# Mutating a minibinder against a DUF6271 family protein

The target is a DUF6271 family protein from *Vibrio lentus*.

Target sequence: MRNVCLSLPTNRECKEAIKLLAYEAEYANRKFDINIKLLILDTSPKLVAQDNQSVLQSLKNDLSIEIIYLNEKEQDKLISDIIKNSGVEKPEKATYLMSPKGVSYGACTNRAFLISSAMGCDILLRAGFHFE

Starting binder sequence: MKTTEEKAKEIQKELSSRGLKVEAFPVGEDGPFSEPVGALLSEVEYYKKKYNPSEEQLEIFKKLEKPAEEINEEDLEKIGSFLKKLKN

In silico complex, binder last:
Amino acid sequence: MRNVCLSLPTNRECKEAIKLLAYEAEYANRKFDINIKLLILDTSPKLVAQDNQSVLQSLKNDLSIEIIYLNEKEQDKLISDIIKNSGVEKPEKATYLMSPKGVSYGACTNRAFLISSAMGCDILLRAGFHFE
Amino acid sequence: MKTTEEKAKEIQKELSSRGLKVEAFPVGEDGPFSEPVGALLSEVEYYKKKYNPSEEQLEIFKKLEKPAEEINEEDLEKIGSFLKKLKN
């Protein structure tokens, strides 16, 4: 059985996209013999991020899949921990290169790859729309 | 049993037929983030397409098109400097 991560990077309001992806992940979990998780990587301003996160309580009650929400601070901490545990010779340099401040266009995709691998996933599905 | 890549493409095709565009990637041992260098290489390709890099910058990109275990510490420092310069 494959472990699958469906990722949504966002920097803006996206409650409808979160709902869409959550239901599609549930569909895929039932349709295929897989274990799917929804990973939301949110770099929105604090109030927008809180609003995006608020939809998850209703979804978790309705759906069987695991939904993981990380704001920017939580992403930074998790990425730092993964890199330190990886054994790479210069973890500070690797952390900088994964930083959204330096390389914002690609960094969320790179973070999705790293986090999904650390969670033990075999497949990453990256959502290709900029929500709405 | 299907390979991981075949399974990933199957899921991608099904979700696309339902109107959800996703890109599917195998991850883990053979994926670009088996090490942090793989994640960096994805980012470099994005910036390479967006900017018109010099010949020196192109040589850095060419070094990054090799297996991650062949990328040394000096290469990582050059990549970091290049990306920082693009922000400024």

All structures here are computer-generated, and the effects on binding are predicted from them rather than measured.

## Design 1: p.Arg18Leu and p.Glu73Asp

Together, p.Arg18Leu and p.Glu73Asp are predicted to be very harmful, so the starting binder remains the baseline. In binder helix 1, Arg18 forms a salt bridge with target Glu24 and rests against target Tyr27, while binder Glu73 has no stable contact. The mutant cannot be placed reliably. Losing the salt bridge is a plausible cause, though neither mutation is isolated.

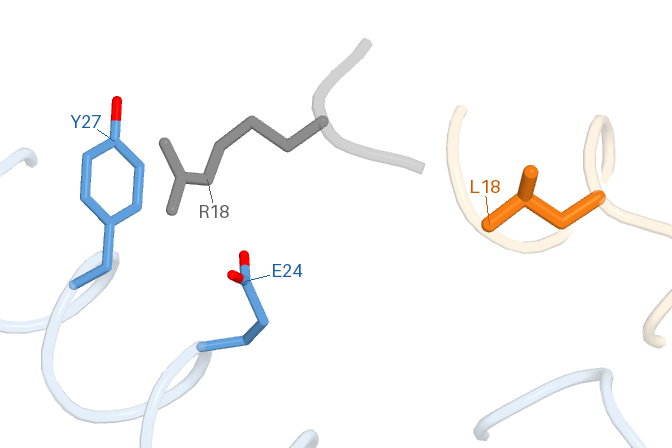
p.Arg18Leu overlaid on the earlier pose, with the old side chain gray, the new one orange, and target Glu24 and Tyr27 blue. In every panel, a dashed line is a polar contact in that particular model; the description keeps to bonds found in a majority of the models.

## Design 2: p.Phe33Glu, p.Ile60Glu and p.Phe82Tyr

The combination of p.Phe33Glu, p.Ile60Glu and p.Phe82Tyr is predicted to be helpful and becomes the baseline. The binder shifts, and its helix 4 gains contacts: Tyr82 meets target Asp81, Ile82 and Asn85, while binder Leu83 reaches target Ala118. Binder position 33 releases target Phe113, and binder position 60 still lacks a regular partner. Tyrosine's ring and hydroxyl may suit this mixed polar and hydrophobic patch, but the gain belongs to the whole set.

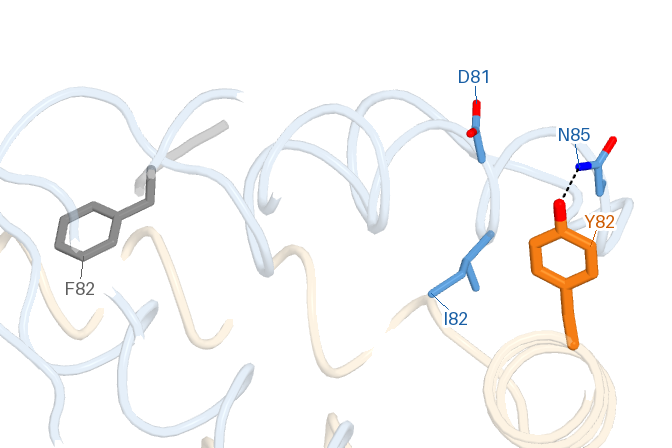
p.Phe82Tyr in the new pose, beside target Asp81, Ile82 and Asn85.

## Design 3: p.Ala39Pro

Here p.Ala39Pro is predicted to be harmless, without benefit, and is not kept. In binder helix 2, alanine contacts target Phe113, whereas proline meets target Tyr105 in a shifted pose. Binder Glu23 loses its salt bridge to target Arg126, perhaps offset by new contacts with target Ser117, Phe129 and His130.

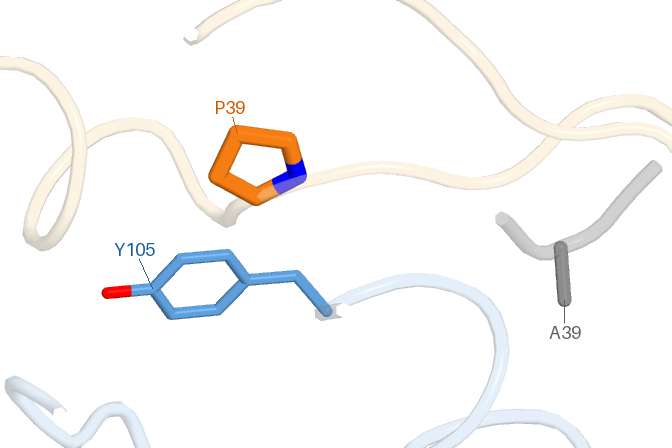
p.Ala39Pro in the new pose, with target Tyr105.

## Design 4: p.Val22Gly, p.Tyr46His and p.Lys87Ile

Combining p.Val22Gly, p.Tyr46His and p.Lys87Ile is predicted to be severely harmful, and the baseline stands. No convincing binding arrangement emerges. In the baseline, binder Val22 lies against target Leu125 and Arg126, while binder Tyr46 and Lys87 make little or no contact. Glycine probably removes hydrophobic packing and loosens the loop before the binder's strand, although the other mutations may contribute.

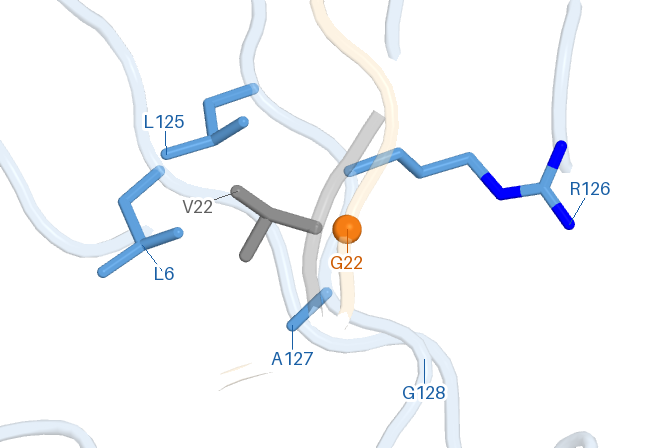
p.Val22Gly among target Leu6, Leu125, Arg126, Ala127 and Gly128.

## Design 5: p.Glu10Asp and p.Glu23Leu

The pair p.Glu10Asp and p.Glu23Leu is predicted to be harmful and is dropped. In binder helix 1, the shorter Asp10 only grazes target Phe32, and binder Lys7 loses that ring as the pose shifts. On the binder's strand, Leu23 keeps the backbone hydrogen bond to target Arg126 but cannot form the salt bridge. This design alone cannot tell us which loss matters.

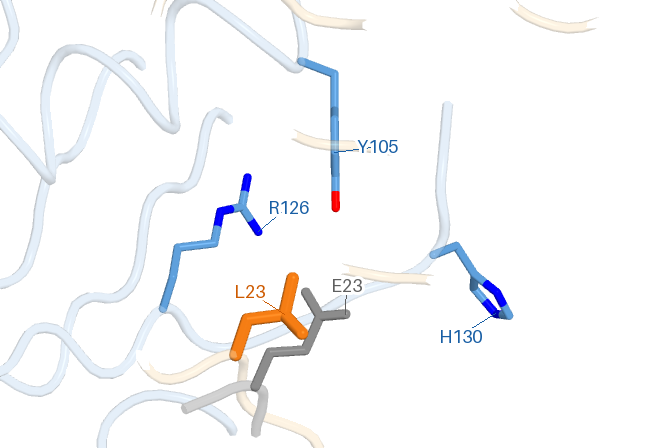
p.Glu23Leu with target Tyr105, Arg126 and His130.

## Design 6: p.Leu83Tyr

On its own, p.Leu83Tyr is predicted to be harmful, so leucine stays. From binder helix 4, leucine nestles among target Leu78, Leu114, Ile115 and Ala118. Tyrosine contacts target Ser117 instead, suggesting that it is too large or too polar for that hydrophobic site.

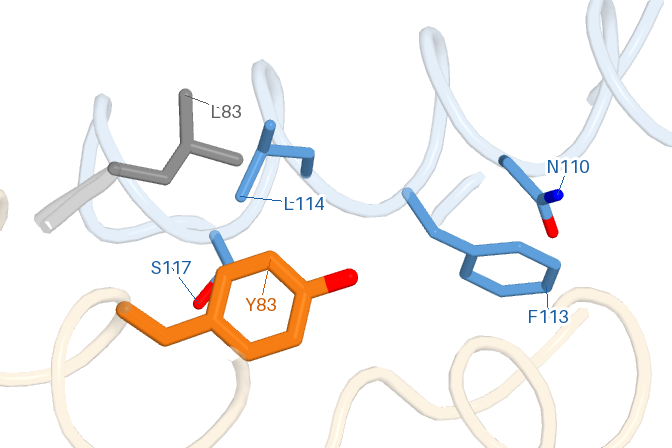
p.Leu83Tyr in the new pose, near target Asn110, Phe113, Leu114 and Ser117.

## Design 7: p.Leu83Val and p.Lys84Asn

Pairing p.Leu83Val with p.Lys84Asn is predicted to be neutral, leaving the baseline unchanged. Binder Val83 retains target Leu114 and Ala118 and adds Ser117, but loses Leu78 and Ile115. Binder Asn84 brushes target Ser117, where lysine had no lasting contact. A smaller aliphatic residue seems better tolerated at position 83 than tyrosine.

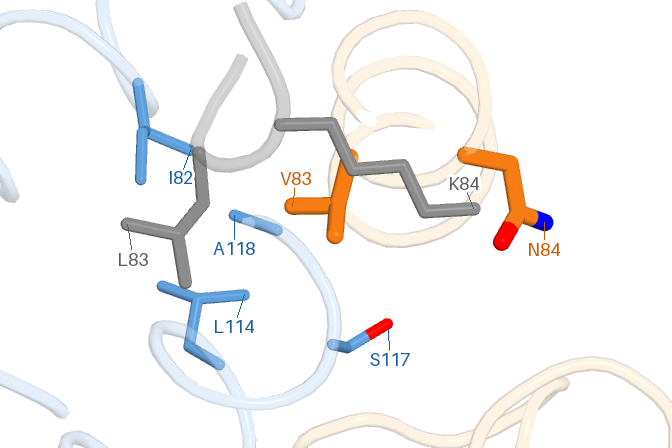
p.Leu83Val and p.Lys84Asn in the new pose, with target Ile82, Leu114, Ser117 and Ala118.

## Design 8: p.Lys21Asn

The mutation p.Lys21Asn is predicted to be harmless but no improvement, and is set aside. In this binder loop, lysine only skims target Arg126, Ala127 and Gly128. Asparagine makes a backbone hydrogen bond to target Gly128, while binder Val22 loses target Leu125. The gain and loss may cancel.

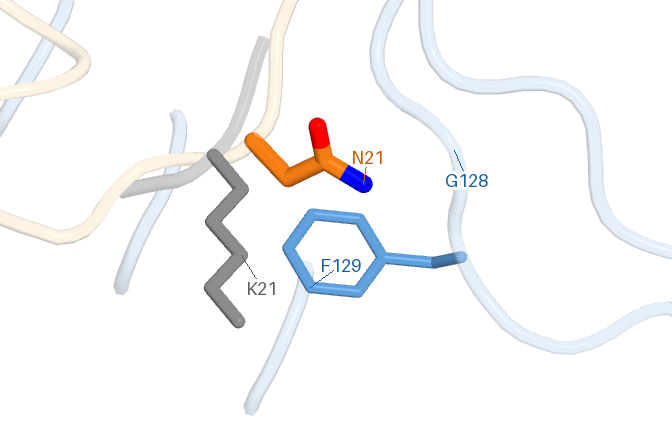
p.Lys21Asn beside target Gly128 and Phe129.

## Design 9: p.Leu15Trp and p.Lys63Tyr

Introducing p.Leu15Trp with p.Lys63Tyr is predicted to be very harmful, and neither is retained. Binder Leu15, in helix 1, lightly contacts target Glu24, Tyr27, Ala28 and Leu125, and binder Lys63 just reaches target Tyr96. Tryptophan may overcrowd its site, but the double mutant has no dependable pose in which to check this.

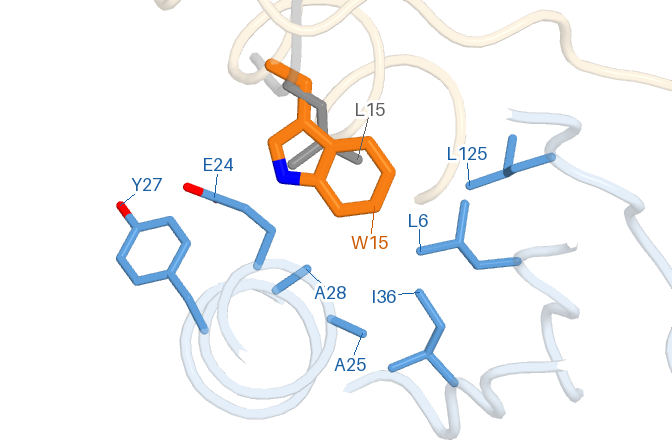
p.Leu15Trp amid target residues including Glu24, Tyr27, Ala28 and Leu125.

## Design 10: p.Lys21Asn, p.Pro36Ile and p.Ala39Pro

As a group, p.Lys21Asn, p.Pro36Ile and p.Ala39Pro are predicted to be neutral, so the baseline holds. Binder position 21 stays peripheral. In binder helix 2, position 36 trades packing against target Met98 and Leu114 for glancing contacts, and position 39 leaves target Phe113. The shifted binder may compensate by bringing its Leu20 to target Phe131 and its Ile71 to target Leu97.

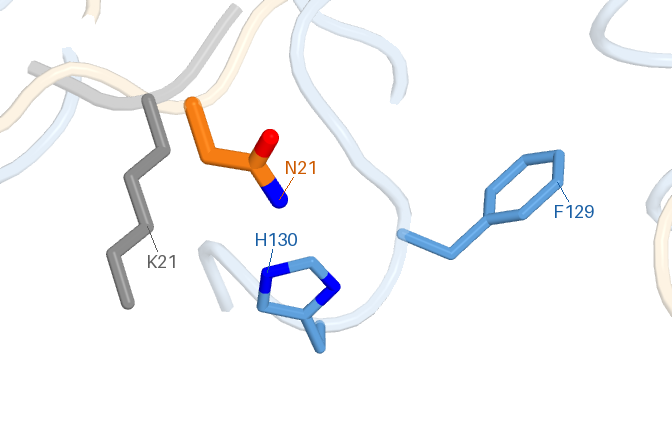
p.Lys21Asn near target Phe129 and His130.

## Design 11: p.Pro36Leu

Alone, p.Pro36Leu is predicted to be harmful and is discarded. Binder Leu36 keeps target Met98 but exchanges target Leu114 for Ile83 as the pose moves. Since isoleucine is tolerated in design 10, proline does not look essential, and the contacts do not clearly explain the penalty.

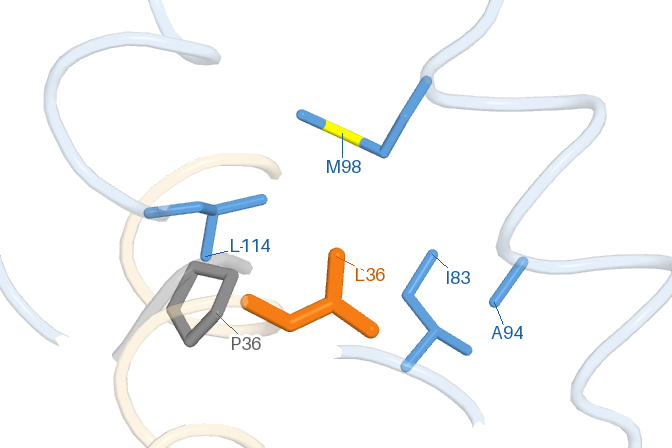
p.Pro36Leu with target Ile83, Ala94, Met98 and Leu114.

## Design 12: p.Pro32Asp and p.Pro67Ala

Together, p.Pro32Asp and p.Pro67Ala are predicted to be helpful, and both enter the baseline. Binder loop position 32 now grazes target Phe113, while binder Ala67 keeps proline's contact with target Tyr96. Binder Pro36, Leu64 and Ile71 gain target Phe113, Pro100 and Leu97 respectively, although binder Phe25 loses target Phe113. Alanine restores a backbone NH and may regularize helix 3, but its effect is not isolated.

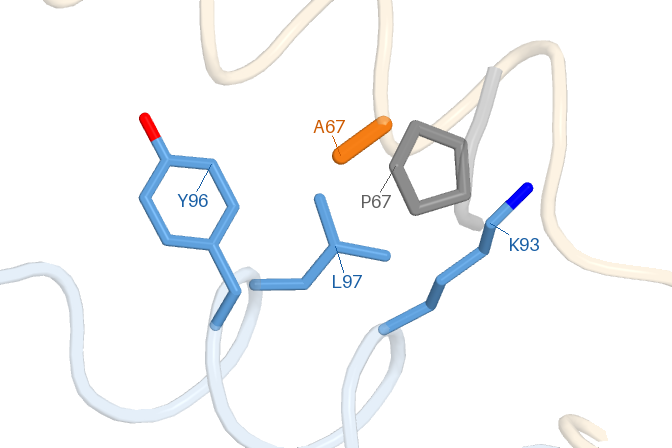
p.Pro67Ala beside target Lys93, Tyr96 and Leu97.

## Design 13: p.Glu23Leu

By itself, p.Glu23Leu is predicted to be helpful and is carried forward. The binder's strand again keeps its backbone hydrogen bond to target Arg126 and gives up the salt bridge. The contacts do not explain the gain, though exposed salt bridges often contribute little because water competes for the charges. The harm in design 5 may therefore reflect p.Glu10Asp or the different baseline.

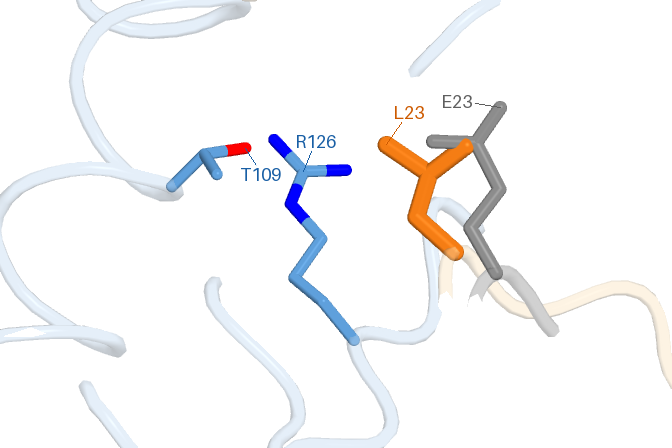
p.Glu23Leu with target Thr109 and Arg126.

## Design 14: p.Leu23Glu and p.Ala39Pro

The pairing of p.Leu23Glu and p.Ala39Pro is predicted to be strongly harmful and is rejected. Binder Glu23 regains its salt bridge to target Arg126, and binder position 39 has no consistent contact either way. Binder Phe25 and Val27 both lose packing against target Leu124, suggesting a less well seated strand. Either mutation could contribute.

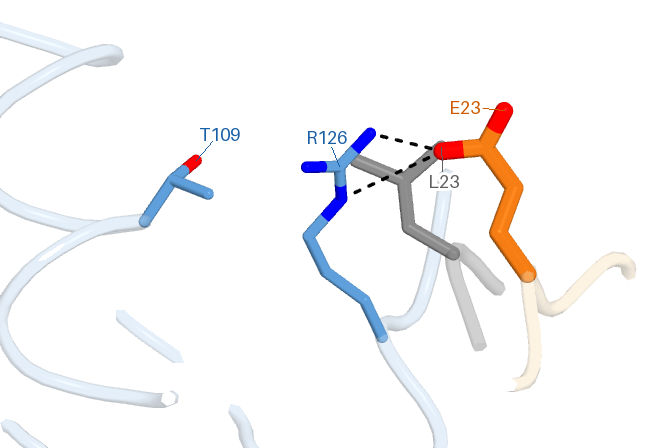
p.Leu23Glu with target Thr109 and Arg126.

## Design 15: p.Arg18Met and p.Val22Phe

Making p.Arg18Met and p.Val22Phe together is predicted to be very harmful, so the baseline stays. The mutant has no trustworthy placement. Methionine cannot reproduce binder Arg18's salt bridge to target Glu24, and phenylalanine may be too bulky where binder Val22 fits against target Leu125, Arg126 and Ala127. These explanations cannot be separated.

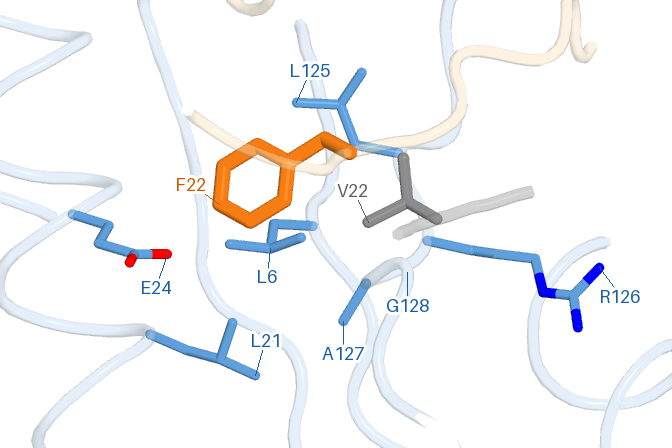
p.Val22Phe amid target residues including Leu21, Glu24, Leu125, Arg126 and Ala127.

## Design 16: p.Ala39Pro

On this baseline, p.Ala39Pro is predicted to be severely harmful, and alanine remains. Proline adds a contact with target Phe113, but binder Phe25 loses target Thr109, binder Val27 loses target Cys121, and binder Gly28 loses its hydrogen bond to target Ser117. Proline may distort helix 2 in a way that the earlier baseline accommodates and this one cannot. This mutation could also account for design 14.

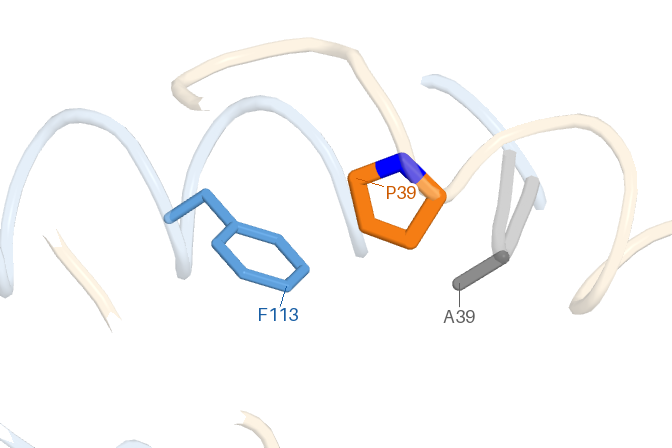
p.Ala39Pro in the new pose, with target Phe113.

## Design 17: p.Glu60Ile and p.Tyr82Phe

The reversions p.Glu60Ile and p.Tyr82Phe are predicted to be very harmful and are not adopted. In the baseline, binder Glu60 and Tyr82 hydrogen-bond to target Tyr96 and Asn85 respectively. The mutant docks differently, with its Ile60 against target Lys93, Ala94 and Leu97 and its Phe82 against target Glu66 and Ile68. The polar groups may help specify the pose, since hydrogen bonds are more directional than hydrophobic packing.

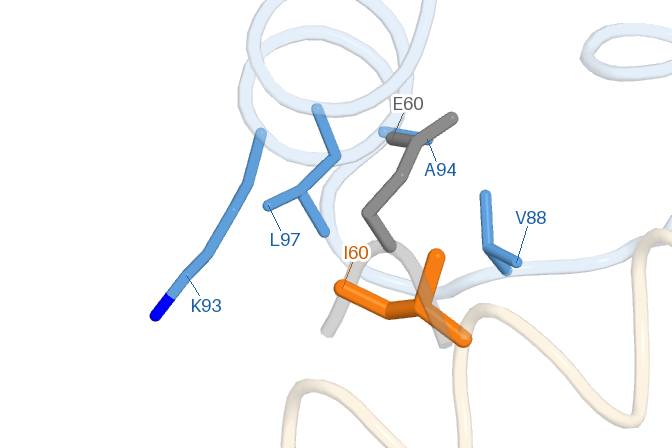
p.Glu60Ile in the new pose, near target Val88, Lys93, Ala94 and Leu97.

## The resulting binder

Design 13 is the best overall and is predicted to bind far better than the start. It carries p.Glu23Leu, p.Pro32Asp, p.Phe33Glu, p.Ile60Glu, p.Pro67Ala and p.Phe82Tyr.

Final sequence: MKTTEEKAKEIQKELSSRGLKVLAFPVGEDGDESEPVGALLSEVEYYKKKYNPSEEQLEEFKKLEKAAEEINEEDLEKIGSYLKKLKN

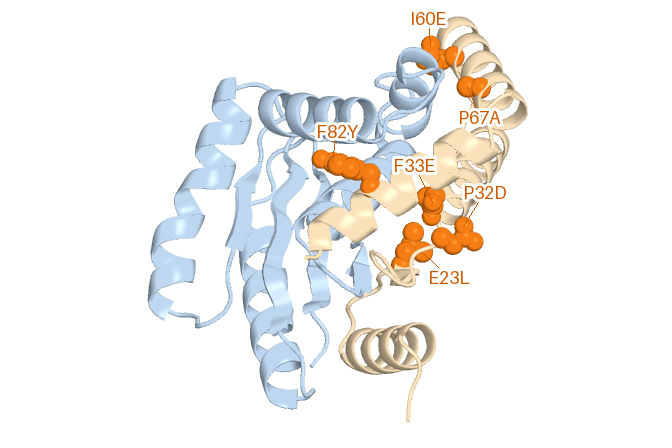
The final complex, with the target pale blue, the binder pale orange and the mutated side chains as orange spheres.

## What this target wants from a binder

The predictions favor a binder whose helix 1 covers target Tyr27, Phe32 and Ile123, with arginine at binder position 18 to pair with target Glu24. They favor a compact valine at binder position 22, followed by backbone hydrogen bonds from binder Leu23, Phe25 and Val27 to target Arg126, Leu124 and Asp122. Leucine outperforms glutamate at position 23 despite the lost salt bridge.

In binder helices 3 and 4, the favored combination has Glu60 and Ala67 against target Tyr96, tyrosine at binder position 82 to hydrogen-bond with target Asn85, and an aliphatic leucine or valine at binder position 83.

On the binder, the predictions argue against leucine at 36, tyrosine at 83 and, in the final background, proline at 39. With less certainty, because the mutations come in groups, they also disfavor shortening Glu10, enlarging Leu15, neutralizing Arg18, greatly resizing Val22, and removing the polar groups at 60 and 82.